The target is a lipocalin/cytosolic fatty-acid binding domain-containing protein from Verrucomicrobiota.

Target sequence: MKSLPTVPKVDVPRYMGKWHEVARLPMFFQRGCVQSTAEYGLKPDGTVSVTNRCQKNGRPKQVRGTATVVDAKTNAVLEVRFNEWFSVFIPRAKKGNYFIVWLAPDYSAAAVGTPNRKCLWVLARQPALPVSTYRKIVEHCRKLGFPVEKLIVEQVQER

Starting minibinder: NEEPLSLAELLQLLIDAMEGLPALEDIAAFASGPDPTEEDFANGLLQAFFALAEQLEEARRRGDRRGRRRVRRKIRRLERIRRAYRRAQR

The two are predicted to dock like this:
């Protein structure tokens, strides 16, 4: 599998805050999730707090974790680990498991994927994303080898 | 002195452990293709543990003691599969 190119540089403090998930490739732990969000905060020790939320079967669901930057040249590759009792059994992703492959110049939208191209998330600062921007992201991800035809799309605006 | 399991064999053990559960299709997707990677195994294992943790929590909410025992047995199988992975890494 070819390496997964990322954006060349990310301003980590600017990337922090709340992101709405506009689309994703199917994953079991998100099955039935709607209105998914991810919130990132920079901690004093330089790591990133992660809080993923959604509504699942009418109930709020939340998973917390921590991310660390693993490529200091770009800041575009992180390792996310979740604060779950079973996390001790999950092998480390020393080369990262969170690759920022697309990022709008104003940080209004992003796409995040994994090196095996089996996981992909399209994120936006607003709950919905203009269709023109969404199409740019999807074409970029298709060229990177992601199976974009399988994306589950939640909120894309016609304008 | 047992031969270390390949990633494909480890993924198959994981698929077998998750037989009959809703997460199986997603886990099996990580096994597709000729050369599964360590990333495929790690992602499959992550999804399996999330699925079993959810089932354990639901069984606890419903007071389903038999269901909790079944889920705990599957969790122990995943733990053994993870240990086999570690041995293959040496």
């Amino acid at each position: 599998m070819k390496s997964l190119p990322t954006v060349p540089k990310v301003d980590v403090p600017r990337y922090m805050g709340k992101w709405h998930e506009v689309a994703r490739l199917p994953m079991f732990f998100q099955r039935g999730c709607v209105q998914s969000t991810a919130e990132y905060g920079l901690k004093p020790d330089g790591t990133v707090s992660v809080t993923n939320r959604c509504q699942k079967n009418g109930r709020p669901k939340q998973v917390r974790g921590t991310a660390t930057v693993v490529d200091a040249k770009t800041n575009a590759v992180l390792e996310v680990r979740f604060n779950e009792w079973f996390s001790v059994f999950i092998p480390r992703a020393k080369k990262g498991n969170y690759f920022i492959v697309w990022l709008a110049p104003d940080y209004s939208a992003a796409a995040v994927g994994t090196p095996n191209r089996k996981c992909l998330w399209v994120l936006a600062r607003q709950p919905a994303l203009p269709v023109s921007t969404y199409r740019k992201i999807v074409e970029h991800c298709r060229k990177l080898g992601f199976p974009v035809e399988k994306l589950i799309v939640e909120q894309v605006q016609e304008r | 002195n047992e031969e270390p399991l390949s990633l494909a064999e480890l993924l198959q053990l994981l698929i077998d452990a998750m037989e009959g559960l809703p997460a199986l299709e997603d886990i099996a997707a990580f096994a597709s293709g000729p050369d599964p990677t360590e990333e495929d195994f790690a992602n499959g294992l992550l999804q399996a543990f999330f699925a079993l943790a959810e089932q354990l929590e639901e069984a606890r909410r419903r007071g389903d003691r038999r269901g909790r025992r079944r889920v705990r047995r599957k969790i122990r199988r995943l733990e053994r599969i993870r240990r086999a992975y570690r041995r293959a890494q040496r």

Every structure and outcome here is a computational prediction, with no assay behind it.

The first mutant changes the binder by A23->S, E39->D, F50->A and E54->L. Predicted binding is greatly reduced, and no reliable pose emerges. In the starting baseline, F50 nestles among target F29, V63, F82, E84 and F86, while A23 touches target F28, E39 meets target P115 and N116, and E54 pairs with target K56. Removing the ring from a largely hydrophobic pocket is a plausible cause, but the mutations cannot be separated.

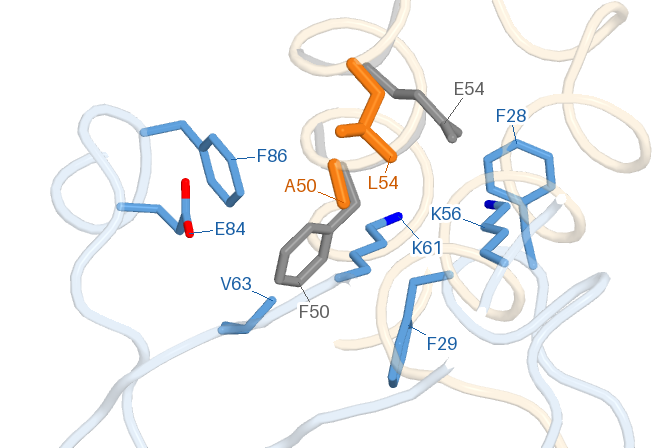
F50->A and E54->L laid onto the baseline pose near target F29, K56 and F86, with old side chains gray, new ones orange and target residues blue. Throughout, dashed lines are the polar contacts of just the one model drawn; the discussion ignores those that don't recur across predictions.

With P22->K and A51->Y, predicted affinity is lower. The backbone of P22, in binder helix 2, hydrogen-bonds to target R31, whereas K22 makes no lasting contact. Y51 touches target F28 just as alanine does. Lysine near arginine may be unwelcome, or tyrosine may be too bulky.

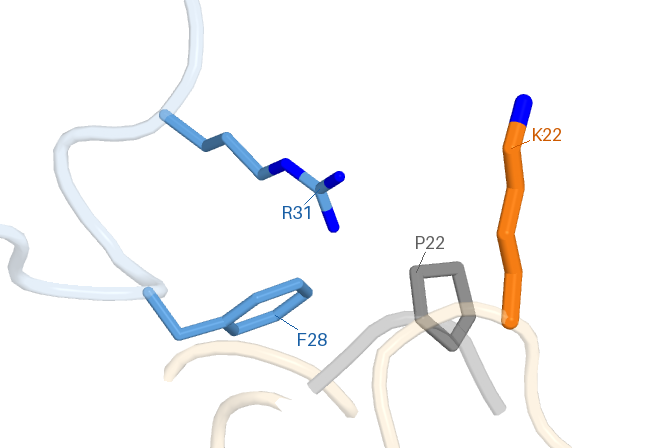
P22->K beside target F28 and R31.

The pair A29->Y and G33->D is computed to be favorable. A29 offers target K118 only a backbone hydrogen bond, while Y29 lies against that lysine and bonds to its backbone. In the following binder loop, D33 adds a salt bridge to K118 where glycine makes no steady contact. Engaging both the lysine's hydrocarbon stem and its charge probably outweighs a lost hydrogen bond from binder D26 to the target F28 backbone. Both mutations enter the baseline.

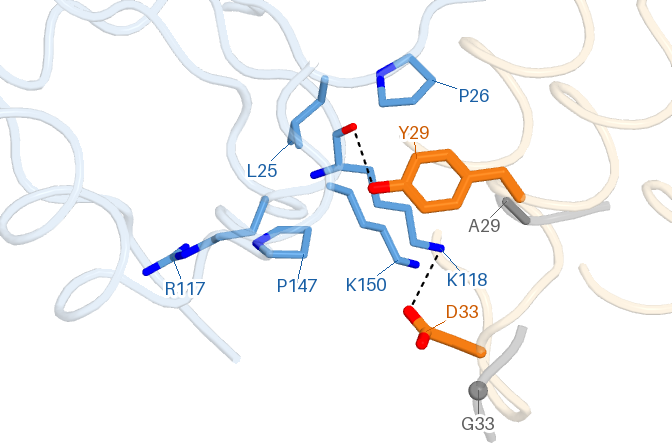
A29->Y and G33->D around target R117 and K118.

A mutant carrying Y29->D, D33->W, D40->A and F50->T is expected to be a much weaker binder, with no dependable pose. It removes the ring and both salt bridges around target K118, along with the hydrogen bond from D40 to target N116. It also leaves a small polar residue in the pocket at binder position 50. Damage at either site could account for the result.

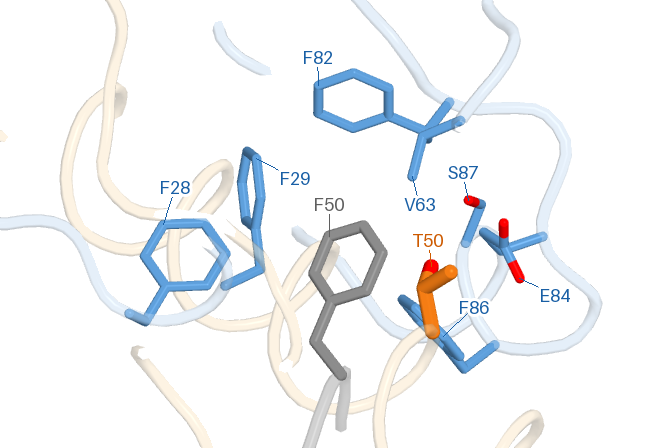
F50->T laid onto the baseline pose among target F29, V63, F82 and F86.

F50->W alone leaves predicted binding about unchanged. Tryptophan keeps the contacts with target F29, V63, F82, E84 and F86, though not one with F28. Binder F30 and L46 pick up target M27 and F86, respectively, while binder E25 loses a salt bridge to target R31. The pocket seems to accept a larger aromatic without rewarding it, and F50 stays.

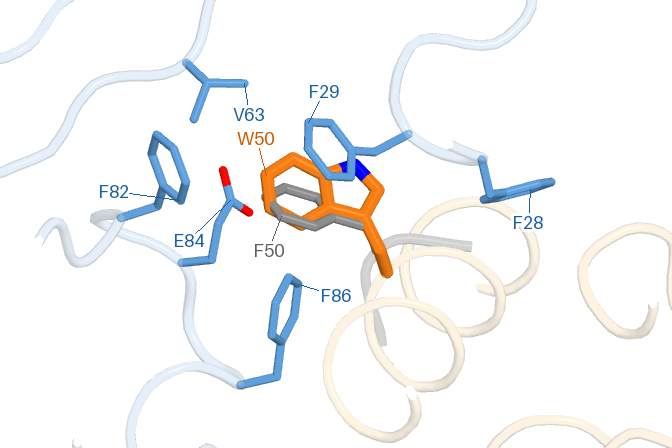
F50->W among target F29, V63, F82 and F86.

Combining D40->M and L45->V in binder helix 3 sharply lowers predicted affinity, and the pose becomes uncertain. Methionine cannot reproduce the hydrogen bond to target N116 or the salt bridge to target K118. Valine has less reach than the leucine resting on target I90, and suits a helix less well. Either could contribute.

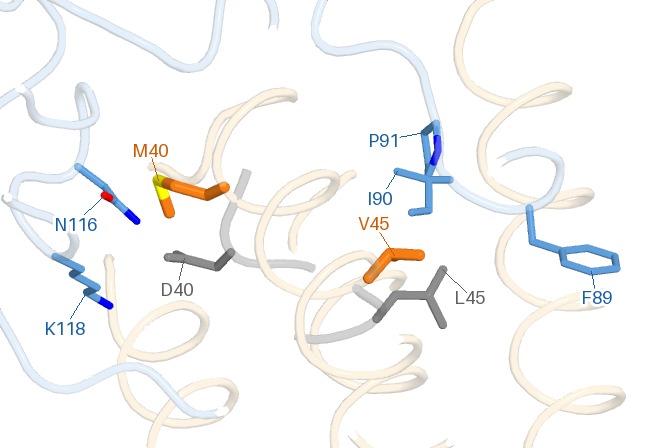
D40->M and L45->V with target I90, N116 and K118.

For Y29->F, predicted binding is essentially the same. The ring still lies on target K118 but no longer bonds to its backbone, and binder E54 gains a salt bridge to target K61. The tyrosine hydroxyl therefore appears dispensable, although the baseline keeps it.

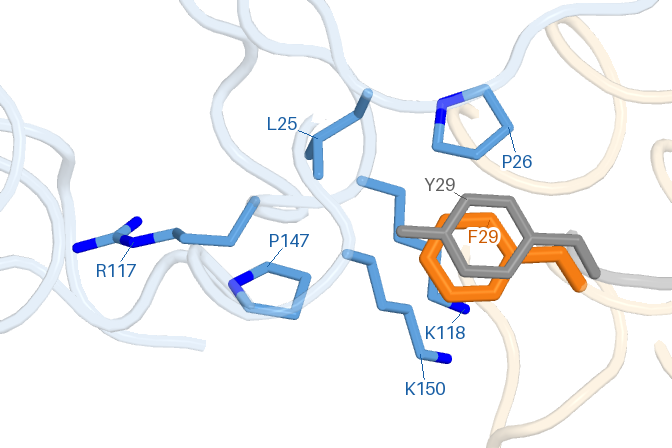
Y29->F near target R117 and K118.

Together, E25->Y, F30->D, F49->M and Y85->L badly underperform in silico and yield no trustworthy pose. The mutant gives up the E25 salt bridge to target R31 and three aromatic rings: F30 on target K118 and C119, F49 on target W85, F86 and F89, and Y85 on target P91. So much lost packing probably matters, though no single residue can be blamed.

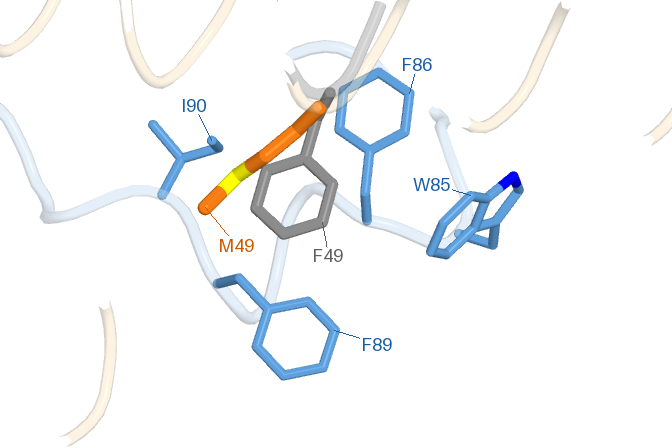
F49->M laid onto the baseline pose beside target W85, F86 and F89.

L46->Y with F49->W is computed to be unfavorable, even though both residues touch more of the target. Y46 adds target F28 and F86 to F82 and I90, and W49 adds target I90. However, binder A42 loses target P91, binder L45 slides from target I90 to P91, and binder P22 loses its bond to target R31. The extra bulk may displace helix 3 from a good fit.

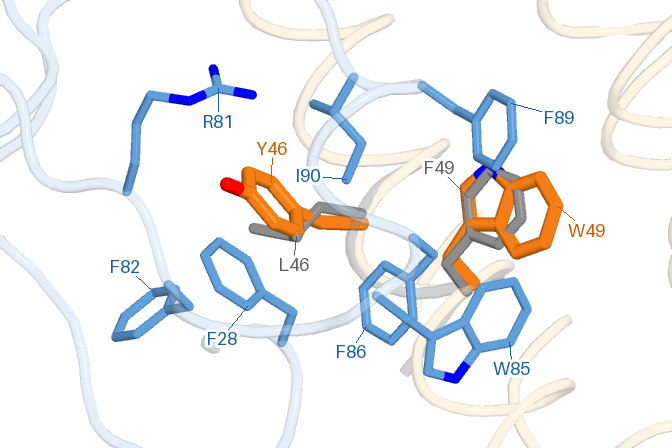
L46->Y and F49->W against target F82, W85, F86 and I90.

E79->I, in binder helix 4, improves predicted binding. Both side chains touch target F89, but isoleucine offers the ring a nonpolar surface in place of a carboxylate, which likely suits it better. Further away, binder D26 regains its bond to the target F28 backbone and binder F30 contacts target M27. I79 joins the baseline.

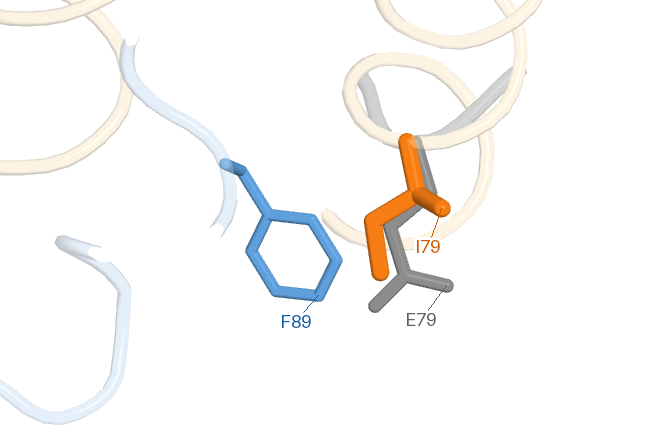
E79->I beside target F89.

Predicted affinity holds steady with A23->V. Alanine and valine both sit against target F28, and no other contact changes. This spot in helix 2 apparently has room for a slightly larger hydrophobic group but gains little from it, so the baseline stands.

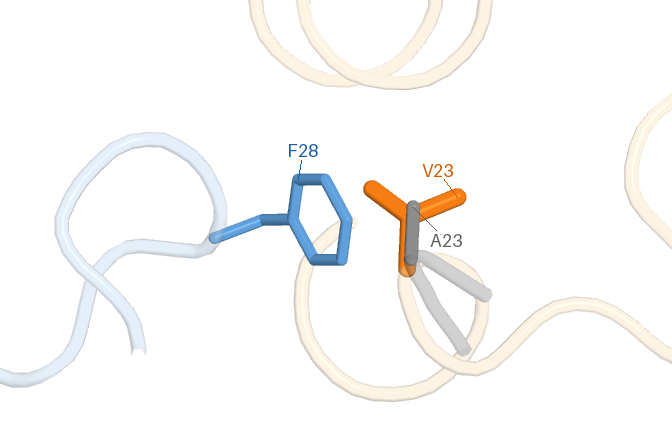
A23->V beside target F28.

R61->I is computed to be neutral. The binder arginine lies near the like-charged target R59, whereas isoleucine makes no persistent target contact. Any repulsion is probably weak, perhaps because both flexible side chains can turn toward solvent. The mutation is not kept.

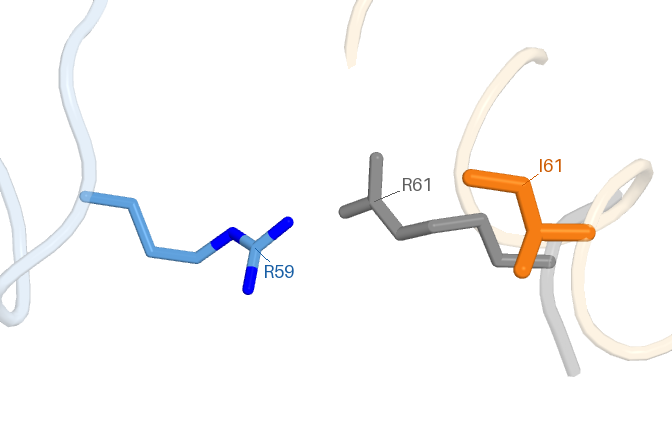
R61->I near target R59.

The A42->W mutant is expected to be a weaker binder. Tryptophan touches target P91 as alanine does, but the neighboring binder F41 loses its own contact with that proline. A small residue here probably lets helix 3 approach the target loop closely.

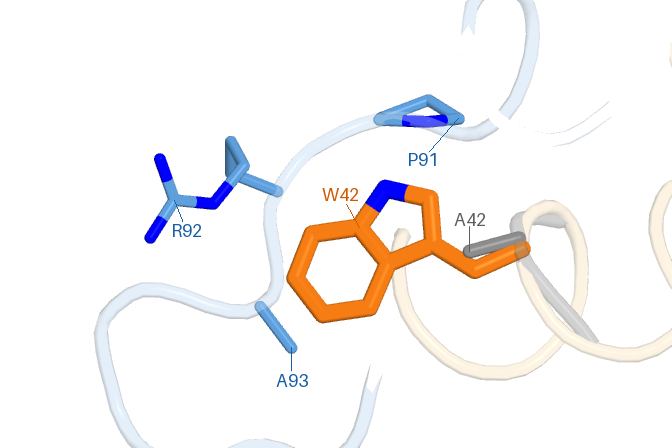
A42->W next to target P91, R92 and A93.

With E39->D and F50->R, predicted binding is severely reduced and the binder has no well-defined pose. Aspartate shortens the side chain that lies on target P115 and N116 and bonds to the N116 backbone. Arginine brings a charge to the mostly nonpolar pocket of target F29, V63, F82 and F86. The latter looks costlier, but that is an inference, since neither is tested alone.

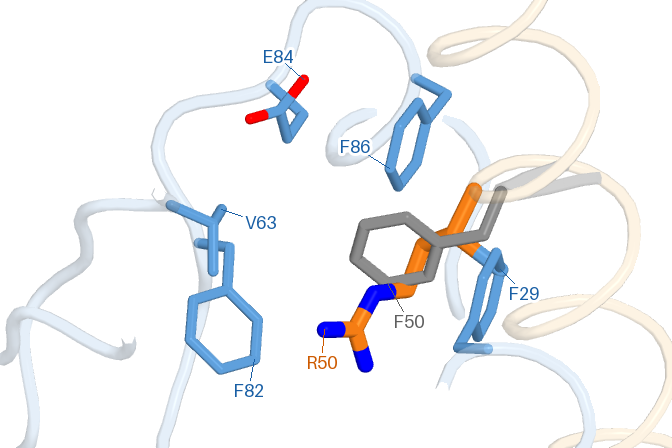
F50->R among target F29, V63, F82 and F86.

Pairing D40->G with R82->K gives much lower predicted affinity. G40 only grazes target N116, without aspartate's hydrogen bond there or its salt bridge to target K118. Binder F30 also loses its backbone bond to K118, and binder Y29 now bonds to that lysine through its own backbone. In helix 4, K82 still touches target F89 but loses arginine's bond to the F89 backbone and its contact with target P91. The disturbed network around K118 is a likely cause, though both mutations remove hydrogen bonds.

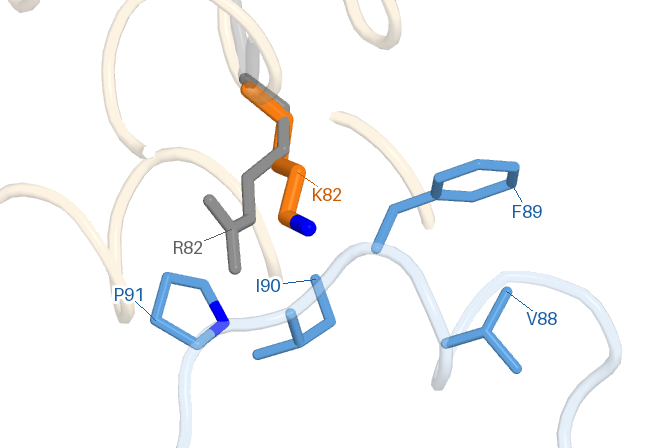
R82->K beside target F89, I90 and P91.

The helix 3 mutations D40->E, L45->V, F50->L and A53->V are computed to be strongly unfavorable, and no convincing pose remains. Each looks conservative, yet they lengthen the acid serving target N116 and K118, shorten the residue on target I90, remove the pocket's aromatic partner and add bulk against target W85 and F86. Shape seems to matter along this helix as well as charge and hydrophobicity.

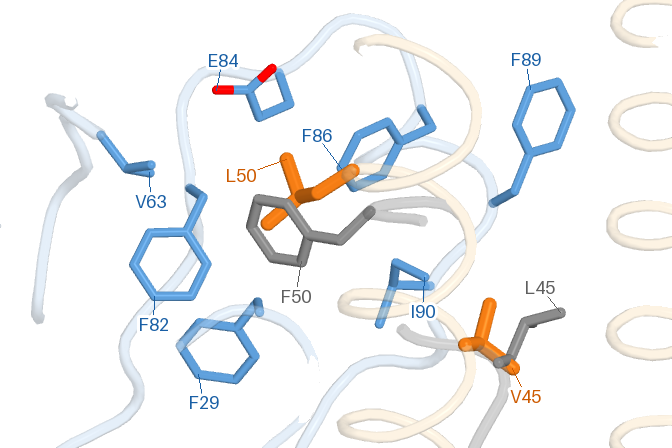
F50->L and L45->V laid onto the baseline pose near target F29, F82, F86 and I90.

A mutant with L21->H, A23->V, E38->D and R82->S outperforms the baseline in silico. H21, in a binder loop, reaches target F28, with which leucine makes no steady contact. V23 stays on F28, and position 38 has no stable target contact before or after. S82 gives up target P91 but, unlike the earlier lysine, keeps both the packing on target F89 and the bond to its backbone. Binder Q47 also gains target M27. Since A23->V alone is neutral, H21 and S82 are plausible contributors, though neither is isolated. All four are carried forward.

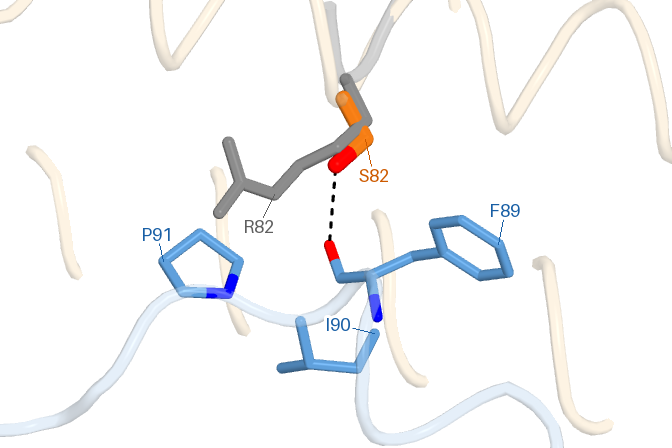
R82->S beside target F89, I90 and P91.

L45->Y reduces predicted binding. Tyrosine keeps target I90 and adds target F89, but binder F49 loses I90 and binder S82 no longer rests against F89. The ring seems to win its contact at its neighbors' expense, so leucine is retained.

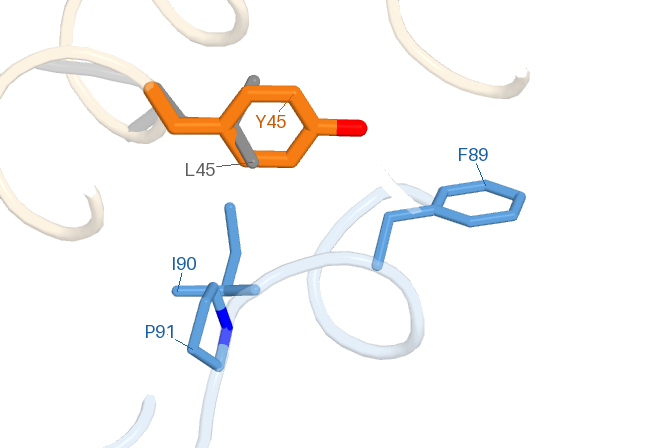
L45->Y against target F89, I90 and P91.

The best design carries L21->H, A23->V, A29->Y, G33->D, E38->D, E79->I and R82->S. Its modelled interface is confident, and its predicted binding is far better than that of the start.

Final sequence: NEEPLSLAELLQLLIDAMEGHPVLEDIAYFASDPDPTDEDFANGLLQAFFALAEQLEEARRRGDRRGRRRVRRKIRRLIRISRAYRRAQR

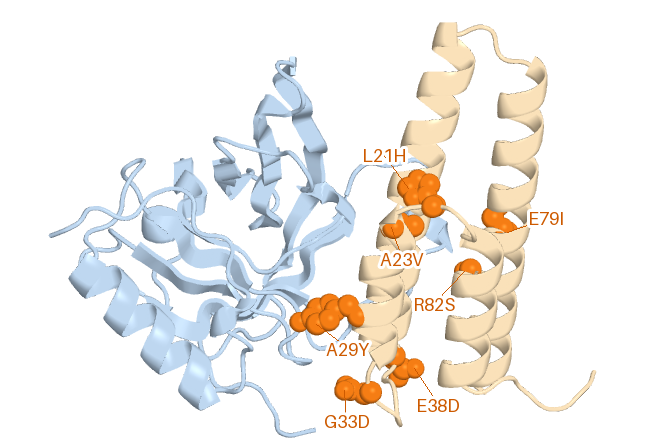
The whole final complex, with the target pale blue, the binder pale orange and side chains that differ from the start as orange spheres.

For this target, the predictions favor a closely fitted hydrophobic face on binder helix 3. Position 50 takes an aromatic, F or W, against target F29, F82 and F86, with binder F49, L45 and L46 covering the target stretch from W85 to I90. Helix 4 does better with nonpolar isoleucine than glutamate at 79, beside target F89, and the best design keeps a hydrogen bond from position 82 to the F89 backbone. Target F28 is met by binder H21, A51 and a small hydrophobic residue at 23.

Around target N116 and K118, the predictions favor rings and acids together: Y or F at binder 29, F30, and D33, E39 and D40. Every mutant that replaces D40, or puts a nonaromatic residue at 50, is predicted to bind far more weakly, although each also carries other mutations. The models argue against those changes, and against large aromatics at 42, at 45, or at 46 and 49 together, where added bulk appears to cost neighboring residues their contacts.